Interviewer: The target is SufD, an FeS assembly protein from Katanobacteria, possibly just one domain of it: MKKELITFGATDVVTVSPVENTLFIIDYQAWHAKKQLEVLLAQEGVSCQIICAYKLLPNQILDLVTRVTHIAPNTSCDTKVRGVLYDKAKSTYIGEIVIDSRAQGSSSYLENAALVIGSATHNHTEPILKIEADDVSASHSSFTGRIDAGLLYYLQSRGMAITQAEKLLAKAFLASVGV

The starting binder is a nanobody: QVQLQESGGGLVQAGGSLRLSCAASGNIDNIWRMGWYRQAPGKERELVASISKKGRTYYADSVKGRFTISRDNAKNTVYLQMNSLKPEDTAVYYCAARVRPPPPDGFFFRGPYDYWGQGTQVTVSS

Modelled complex:
Amino acid sequence: MKKELITFGATDVVTVSPVENTLFIIDYQAWHAKKQLEVLLAQEGVSCQIICAYKLLPNQILDLVTRVTHIAPNTSCDTKVRGVLYDKAKSTYIGEIVIDSRAQGSSSYLENAALVIGSATHNHTEPILKIEADDVSASHSSFTGRIDAGLLYYLQSRGMAITQAEKLLAKAFLASVGV
Amino acid sequence: QVQLQESGGGLVQAGGSLRLSCAASGNIDNIWRMGWYRQAPGKERELVASISKKGRTYYADSVKGRFTISRDNAKNTVYLQMNSLKPEDTAVYYCAARVRPPPPDGFFFRGPYDYWGQGTQVTVSS
């Protein structure tokens, strides 16, 4: 599977139209503007994956949109977003799945999860599904939560400082998408 | 839990025909799409053909006009009729199934299909 790194840089919108199976890796680089990745699946039978694992240090902001548009039949995309938020971090993620009436036999799956470690954080997630074909499979899931207190207590009872335990669990959480 | 069992593989001369079968069992009510992948030595697994529960088909360009996928919904079995076989068609052929909704799992890098068979060898000799 081809791998493509999406850094955006000074560009706010990146549009790609893969002609072969591709993994897109969104690399967070402390952006201050809204960033949008548009993936156009216009070649029949092409599958792609999108991953974004990000860590928002105190006061950092992520404002991200992914839009996957299935144009050709029998296309697929699997989107996974994972974030860890520290003090006063703000994340906004809009995940859009568009399946055109022509894109019969296509599938699209979007999973977004955020782990809140800091306080005074803001996390907003919005899924958008625009499905115009009927022989398709599309779904999304979204989760926001804090570290389980029982697990944190267990690690501390084994001699791990609270910050060390938090770092370990944050690393494991982000690794679930292959950072 | 879905189990997929391929059959019908074997050795055939170039220009010949072969018919693969894939029977689905277990919790099959949610199967939405089934298909065939193949993997030749040293190559990545590639989608060959697929068919939805409604009968919508897809074929890779390399097999269009030579291969036909069909489905018996009552038996939850798909067939791949392979005609005009070429040595380039030599591969392990895998049956795959997509369910709706996708099963909950913690696996990362899930492909477009949820369940896979063990594979059946097809060898085309010149």

With each chain numbered sequentially, rather than by an antibody scheme, how does it sit?

Designer: Every structure and outcome here is computed, and no binding has been measured. In CDR1, W32 lies across target residues G105 to S107 and D135 to S137. In CDR2, S52 hydrogen-bonds to target D135, K54 forms a salt bridge with target D134, R56 rests against target Q104, and Y58 covers target E44, G45 and N74. CDR3 reaches the target's strands, with P102 on target Y109 and F109 on target Q49 and I51.

Interviewer: How is binding affected by K54R/R56K?

Designer: Negatively, the prediction says. Both positions stay positive, but the candidate has no reliable pose to replace the original contacts with target D134, D135 and Q104. Charge alone seems insufficient, though neither substitution can be singled out. The starting design remains the current lead.

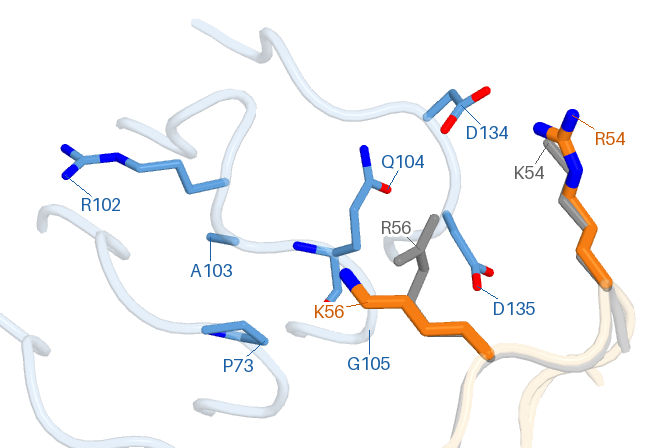
K54R/R56K overlaid on the earlier pose near target Q104, D134 and D135, with old side chains gray, new ones orange and target residues blue. Dashes in these pictures mark polar contacts in a single prediction; a bond that most other predictions lack is treated as absent in the text.

Interviewer: Would you expect R110G, in CDR3, to destabilise the complex?

Designer: No, predicted stability stays about the same. The arginine only grazes target Q49 and D78, so there may be little to lose. The candidate's pose is uncertain, and it isn't carried forward.

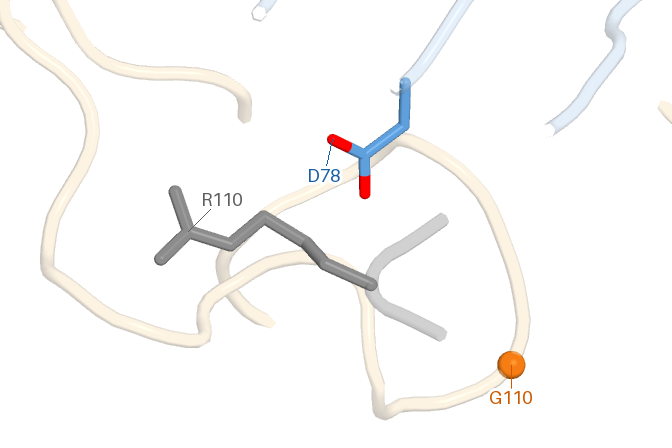
R110G overlaid on the earlier pose beside target D78.

Interviewer: For T57R/Y58S, which way does binding change?

Designer: Downward, as modelled. T57 only brushes target N74, but Y58 spreads its ring over target E44, G45 and N74. Serine probably can't cover that patch, although the new arginine could also contribute. No dependable pose emerges, and the lead stands.

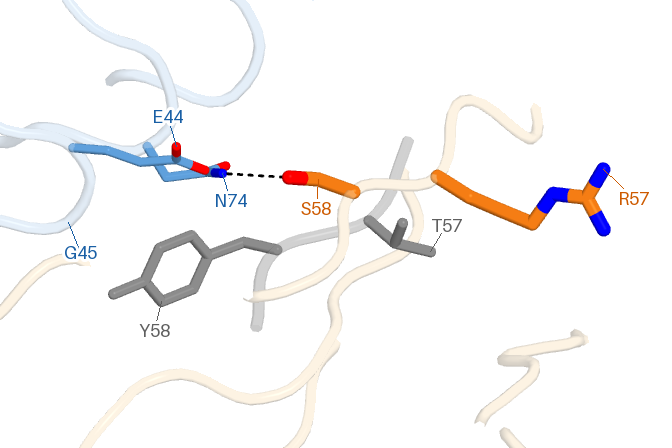
T57R/Y58S with target E44, G45 and N74.

Interviewer: Where does affinity move with Y58D alone?

Designer: Predicted affinity drops, again without a trustworthy pose. Aspartate removes the ring and would put a negative charge near target E44. Either could hurt, and the tyrosine stays.

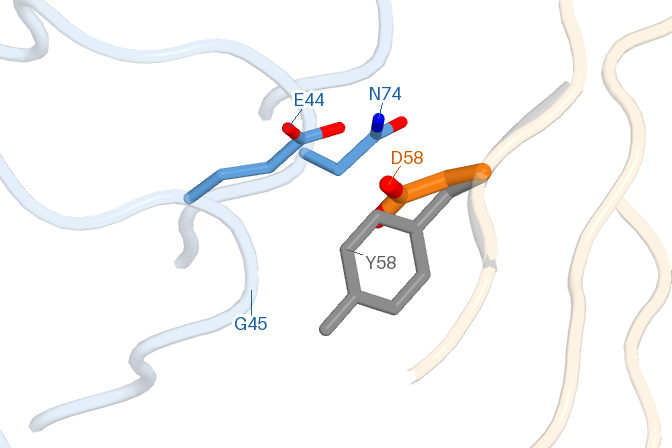
Y58D overlaid on the earlier pose by target E44, G45 and N74.

Interviewer: Should I prioritize P112I, in CDR3?

Designer: Yes, predicted binding rises sharply, and this becomes the current lead. The proline skims target S76 and S107, while the isoleucine makes no consistent contact, so direct packing doesn't explain it. Removing proline's backbone constraint may let the loop settle differently, and the pose does shift. P101 now meets target Y109, and R56 meets target D135. K54 trades its salt bridge with target D134 for a hydrogen bond to that residue's backbone, and Y58 loses target G45.

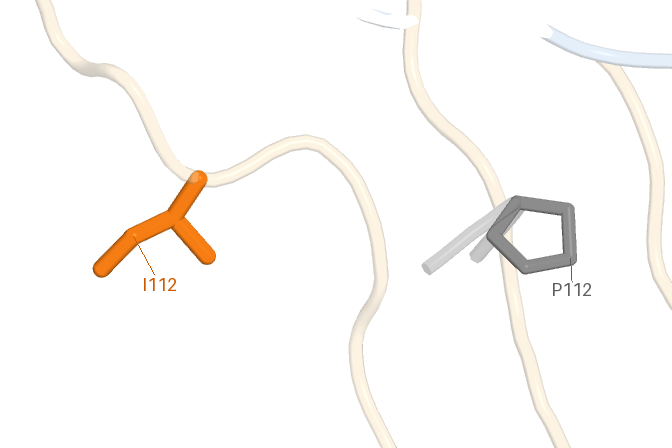
P112I with the previous binder overlaid on the variant's pose, no target residue being near enough to draw.

Interviewer: What does R98T do to binding?

Designer: It's predicted to harm it badly. In the current lead, this CDR3 arginine forms a salt bridge with target D78, hydrogen-bonds to target S107 and lies against target Y109. Threonine is short and neutral, so it presumably can't do those jobs. The pose becomes unreliable, and R98 stays.

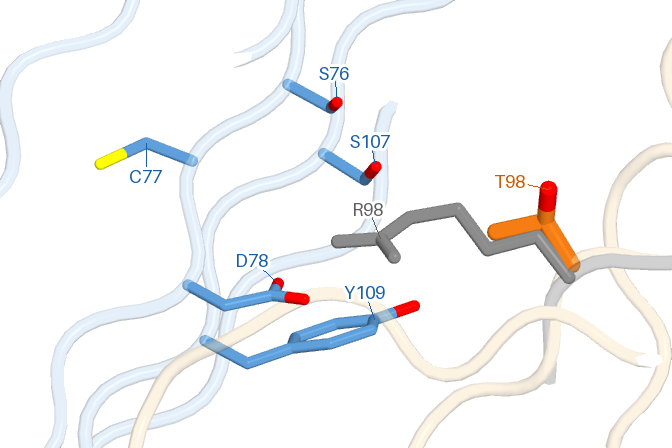
R98T overlaid on the earlier pose among target D78, S107 and Y109.

Interviewer: Would F109G destabilise the complex?

Designer: Yes, the model suggests severely. In the lead's pose, the binder's F109 sits against target E111, A113 and S141 to F143. Glycine removes that whole side chain and may loosen CDR3 too. There's no convincing pose, so we keep phenylalanine.

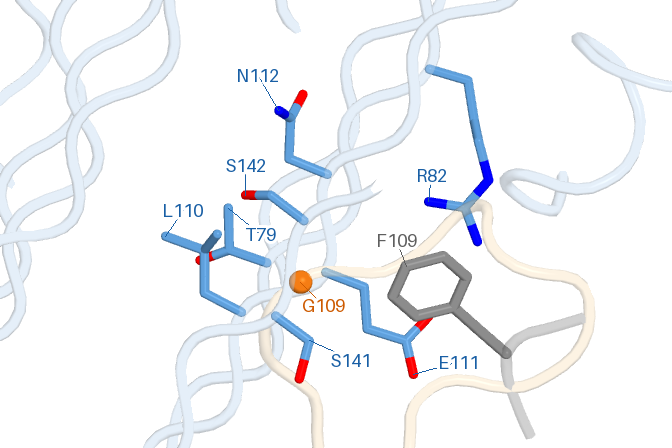
F109G overlaid on the earlier pose near target E111, S141 and S142.

Interviewer: Which way does binding go with K54R/P102Q?

Designer: Steeply downward in the prediction, so the lead is unchanged. The binder sits differently, and R54 keeps none of the lysine's contacts with target D134 and D135. Neither residue at 102 touches the target consistently. The proline might help shape CDR3, but the pair doesn't isolate a cause.

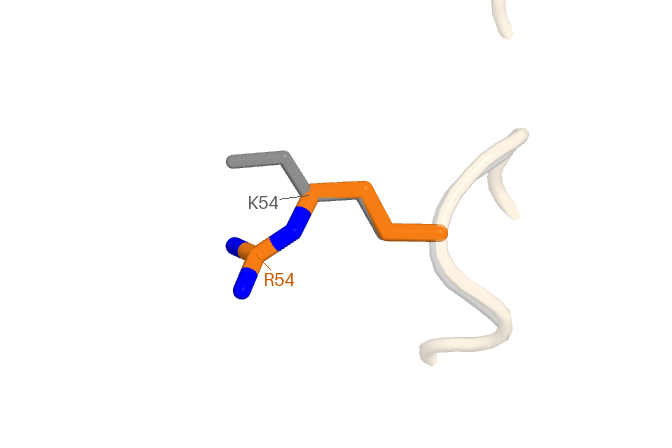
K54R with the previous binder overlaid on the variant's pose and no target residue within drawing range.

Interviewer: And the direction of affinity with G111L?

Designer: Far lower, as computed, with no reliable pose. The binder's G111 uses its backbone to hydrogen-bond to target K80 and E111. Such a close approach may leave no room for leucine, or need a backbone shape that favors glycine. Glycine stays.

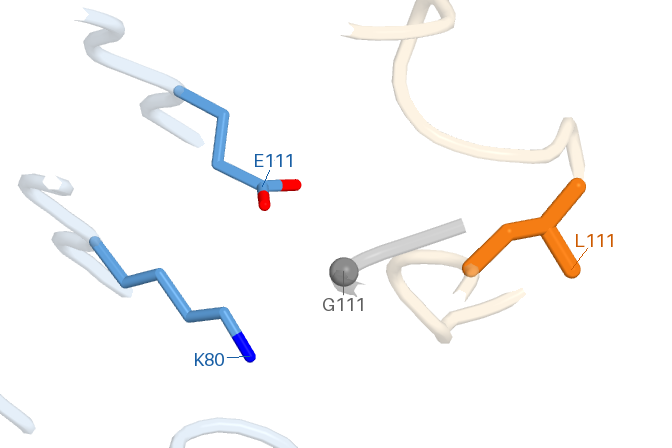
G111L with target K80 and E111.

Interviewer: Is K54R/R56T one to prioritize?

Designer: Yes, predicted binding improves, making it the current lead. R54 keeps the hydrogen bond to target D134's backbone and adds a salt bridge with that residue. T56 replaces arginine's salt bridge to target D135 with a hydrogen bond, and nestles against target Q104 and G105. Y58 regains target G45. A long cation beside a small polar residue seems to suit this acidic loop. Since K54R also appears in weaker candidates, the credit belongs to the pair.

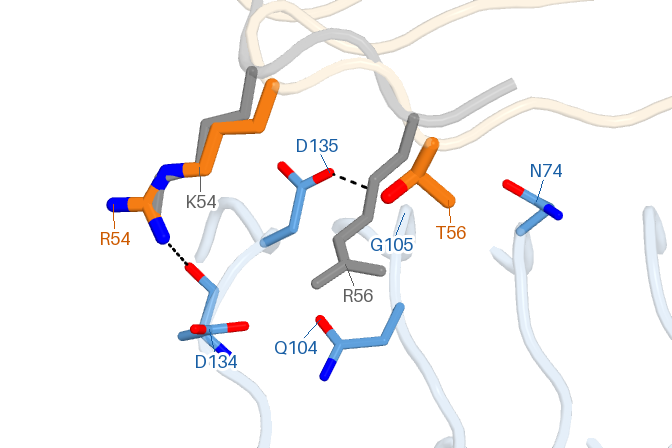
K54R/R56T with target Q104, G105, D134 and D135.

Interviewer: How does W32F affect binding?

Designer: Positively, by prediction, and it joins the lead. Phenylalanine keeps the tryptophan's contacts with target G105 to S107, V136 and S137, and adds target D135. The smaller ring may seat more easily on these strands and loops. Elsewhere, R98 gains target S76 and a hydrogen bond to target C77's backbone, and R100 reaches target Y109, although F109 loses target S141.

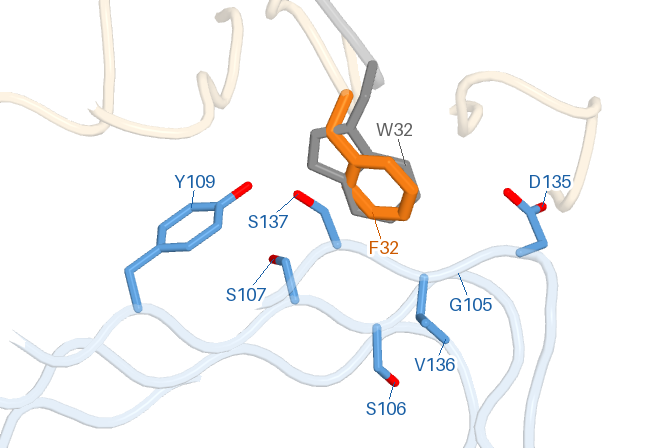
W32F with target G105 to S107 and D135 to S137.

Interviewer: Would you expect T56Q/Y58N to destabilise the complex?

Designer: Yes, it's likely much less stable, and the lead holds. The pose changes and neither new residue makes a lasting contact. The hydrogen bond from position 56 to target D135 and the ring over target E44, G45 and N74 disappear together, so I can't divide the blame.

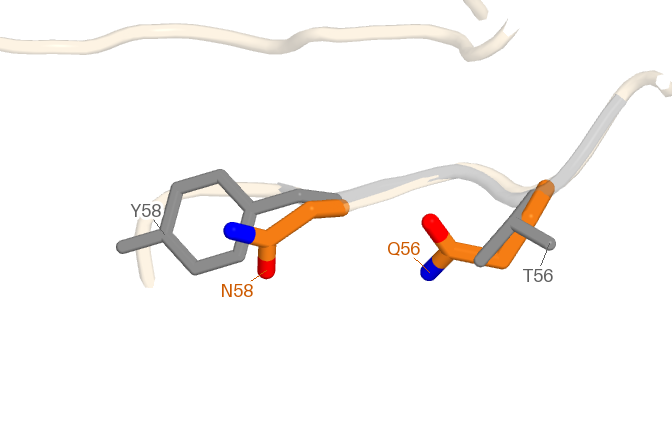
T56Q/Y58N with the previous binder overlaid on the variant's pose, no target residue being close enough to show.

Interviewer: For R54N/F109H, how does binding change?

Designer: It deteriorates greatly in the model, leaving no credible pose. Neutral asparagine can't replace the salt bridge to target D134, and histidine puts a smaller, more polar ring where phenylalanine meets target E111. Either could be responsible, and neither is kept.

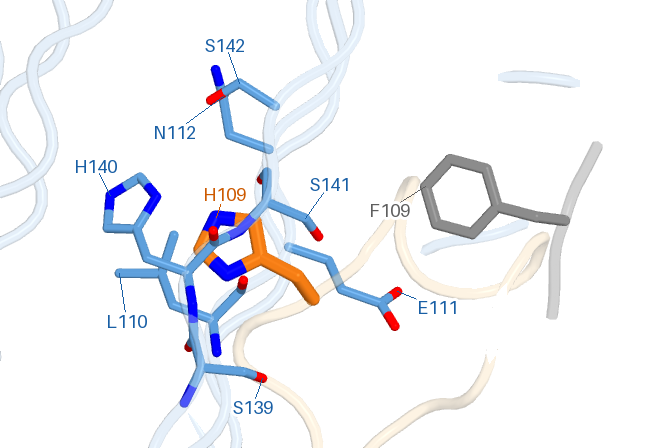
F109H overlaid on the earlier pose near target E111, S141 and S142.

Interviewer: Which way does affinity move with T56M/G106V?

Designer: Well down, according to the prediction. The binder adopts another pose, with neither new residue in steady contact. Methionine lacks the hydroxyl threonine can offer target D135. Valine might constrain CDR3 where G106 only skims target F143. The effects can't be separated, and the lead stays.

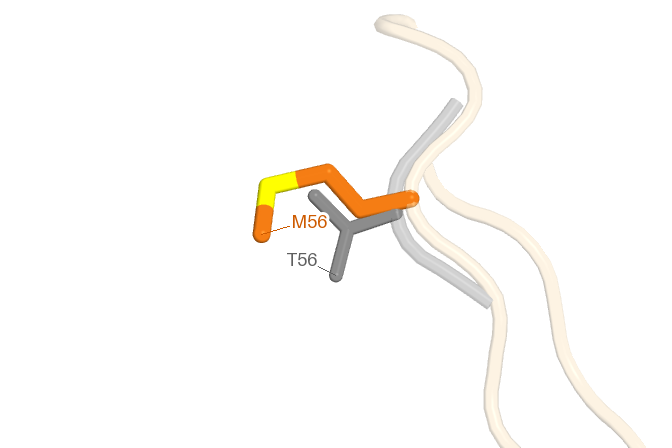
T56M with the previous binder overlaid on the variant's pose and no target residue near enough to appear.

Interviewer: Should R54I be a priority?

Designer: No, predicted binding falls sharply, so arginine stays. The salt bridge with target D134 and the contact with target D135 vanish, and the pose changes. This single substitution suggests that a hydrophobic side chain is a poor partner for those aspartates.

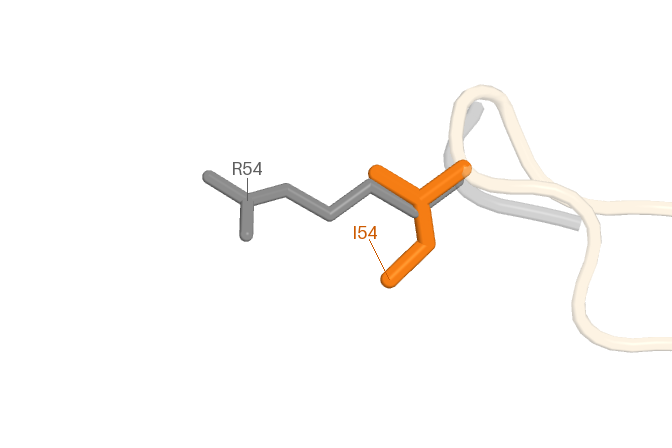
R54I with the previous binder overlaid on the variant's pose, no target residue lying close enough to draw.

Interviewer: How is binding affected by Y58F?

Designer: It isn't, really, in the prediction. Phenylalanine covers target E44, G45 and N74 just as tyrosine does, suggesting that the ring matters more than the hydroxyl. With no clear gain, the lead keeps tyrosine.

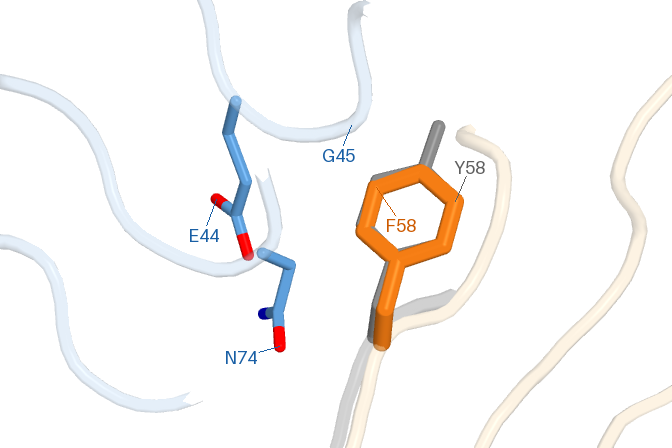
Y58F with target E44, G45 and N74.

Interviewer: Which design comes out best overall?

Designer: The one carrying W32F/K54R/R56T/P112I, which has a confidently modelled interface and is predicted to bind far better than the start: QVQLQESGGGLVQAGGSLRLSCAASGNIDNIFRMGWYRQAPGKERELVASISKRGTTYYADSVKGRFTISRDNAKNTVYLQMNSLKPEDTAVYYCAARVRPPPPDGFFFRGIYDYWGQGTQVTVSS

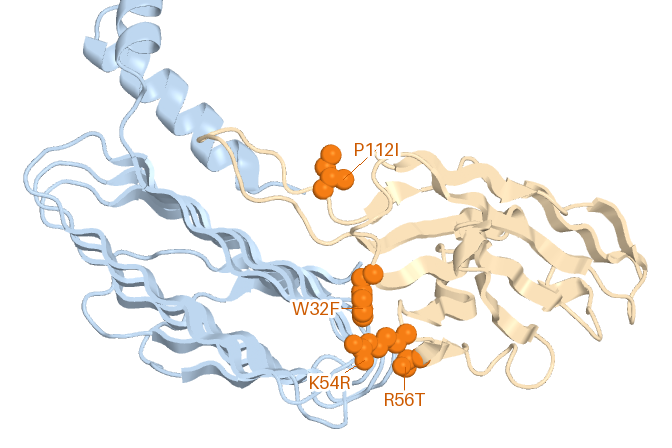
The whole final complex, with the target pale blue, the binder pale orange and side chains that differ from the start as orange spheres.

Interviewer: So what does this target want from a binder?

Designer: The predictions favor a positive side chain at binder position 54 facing target D134, paired with a small polar threonine at 56 for target D135. They favor aromatic rings on either side: phenylalanine at 32, and tyrosine or phenylalanine at 58.

In CDR3, they favor arginine at 98 for target D78, phenylalanine at 109, glycine at 111, and isoleucine over proline at 112, probably for loop shape. The binder's F107 and F108 also pack against target F173, and its Y113 against target D78, K80, Y109 and E111, though no candidate tests them.

They argue against a hydrophobic residue at 54, an acid at 58, a short neutral side chain at 98, stripping the ring from 109, and adding bulk at 111.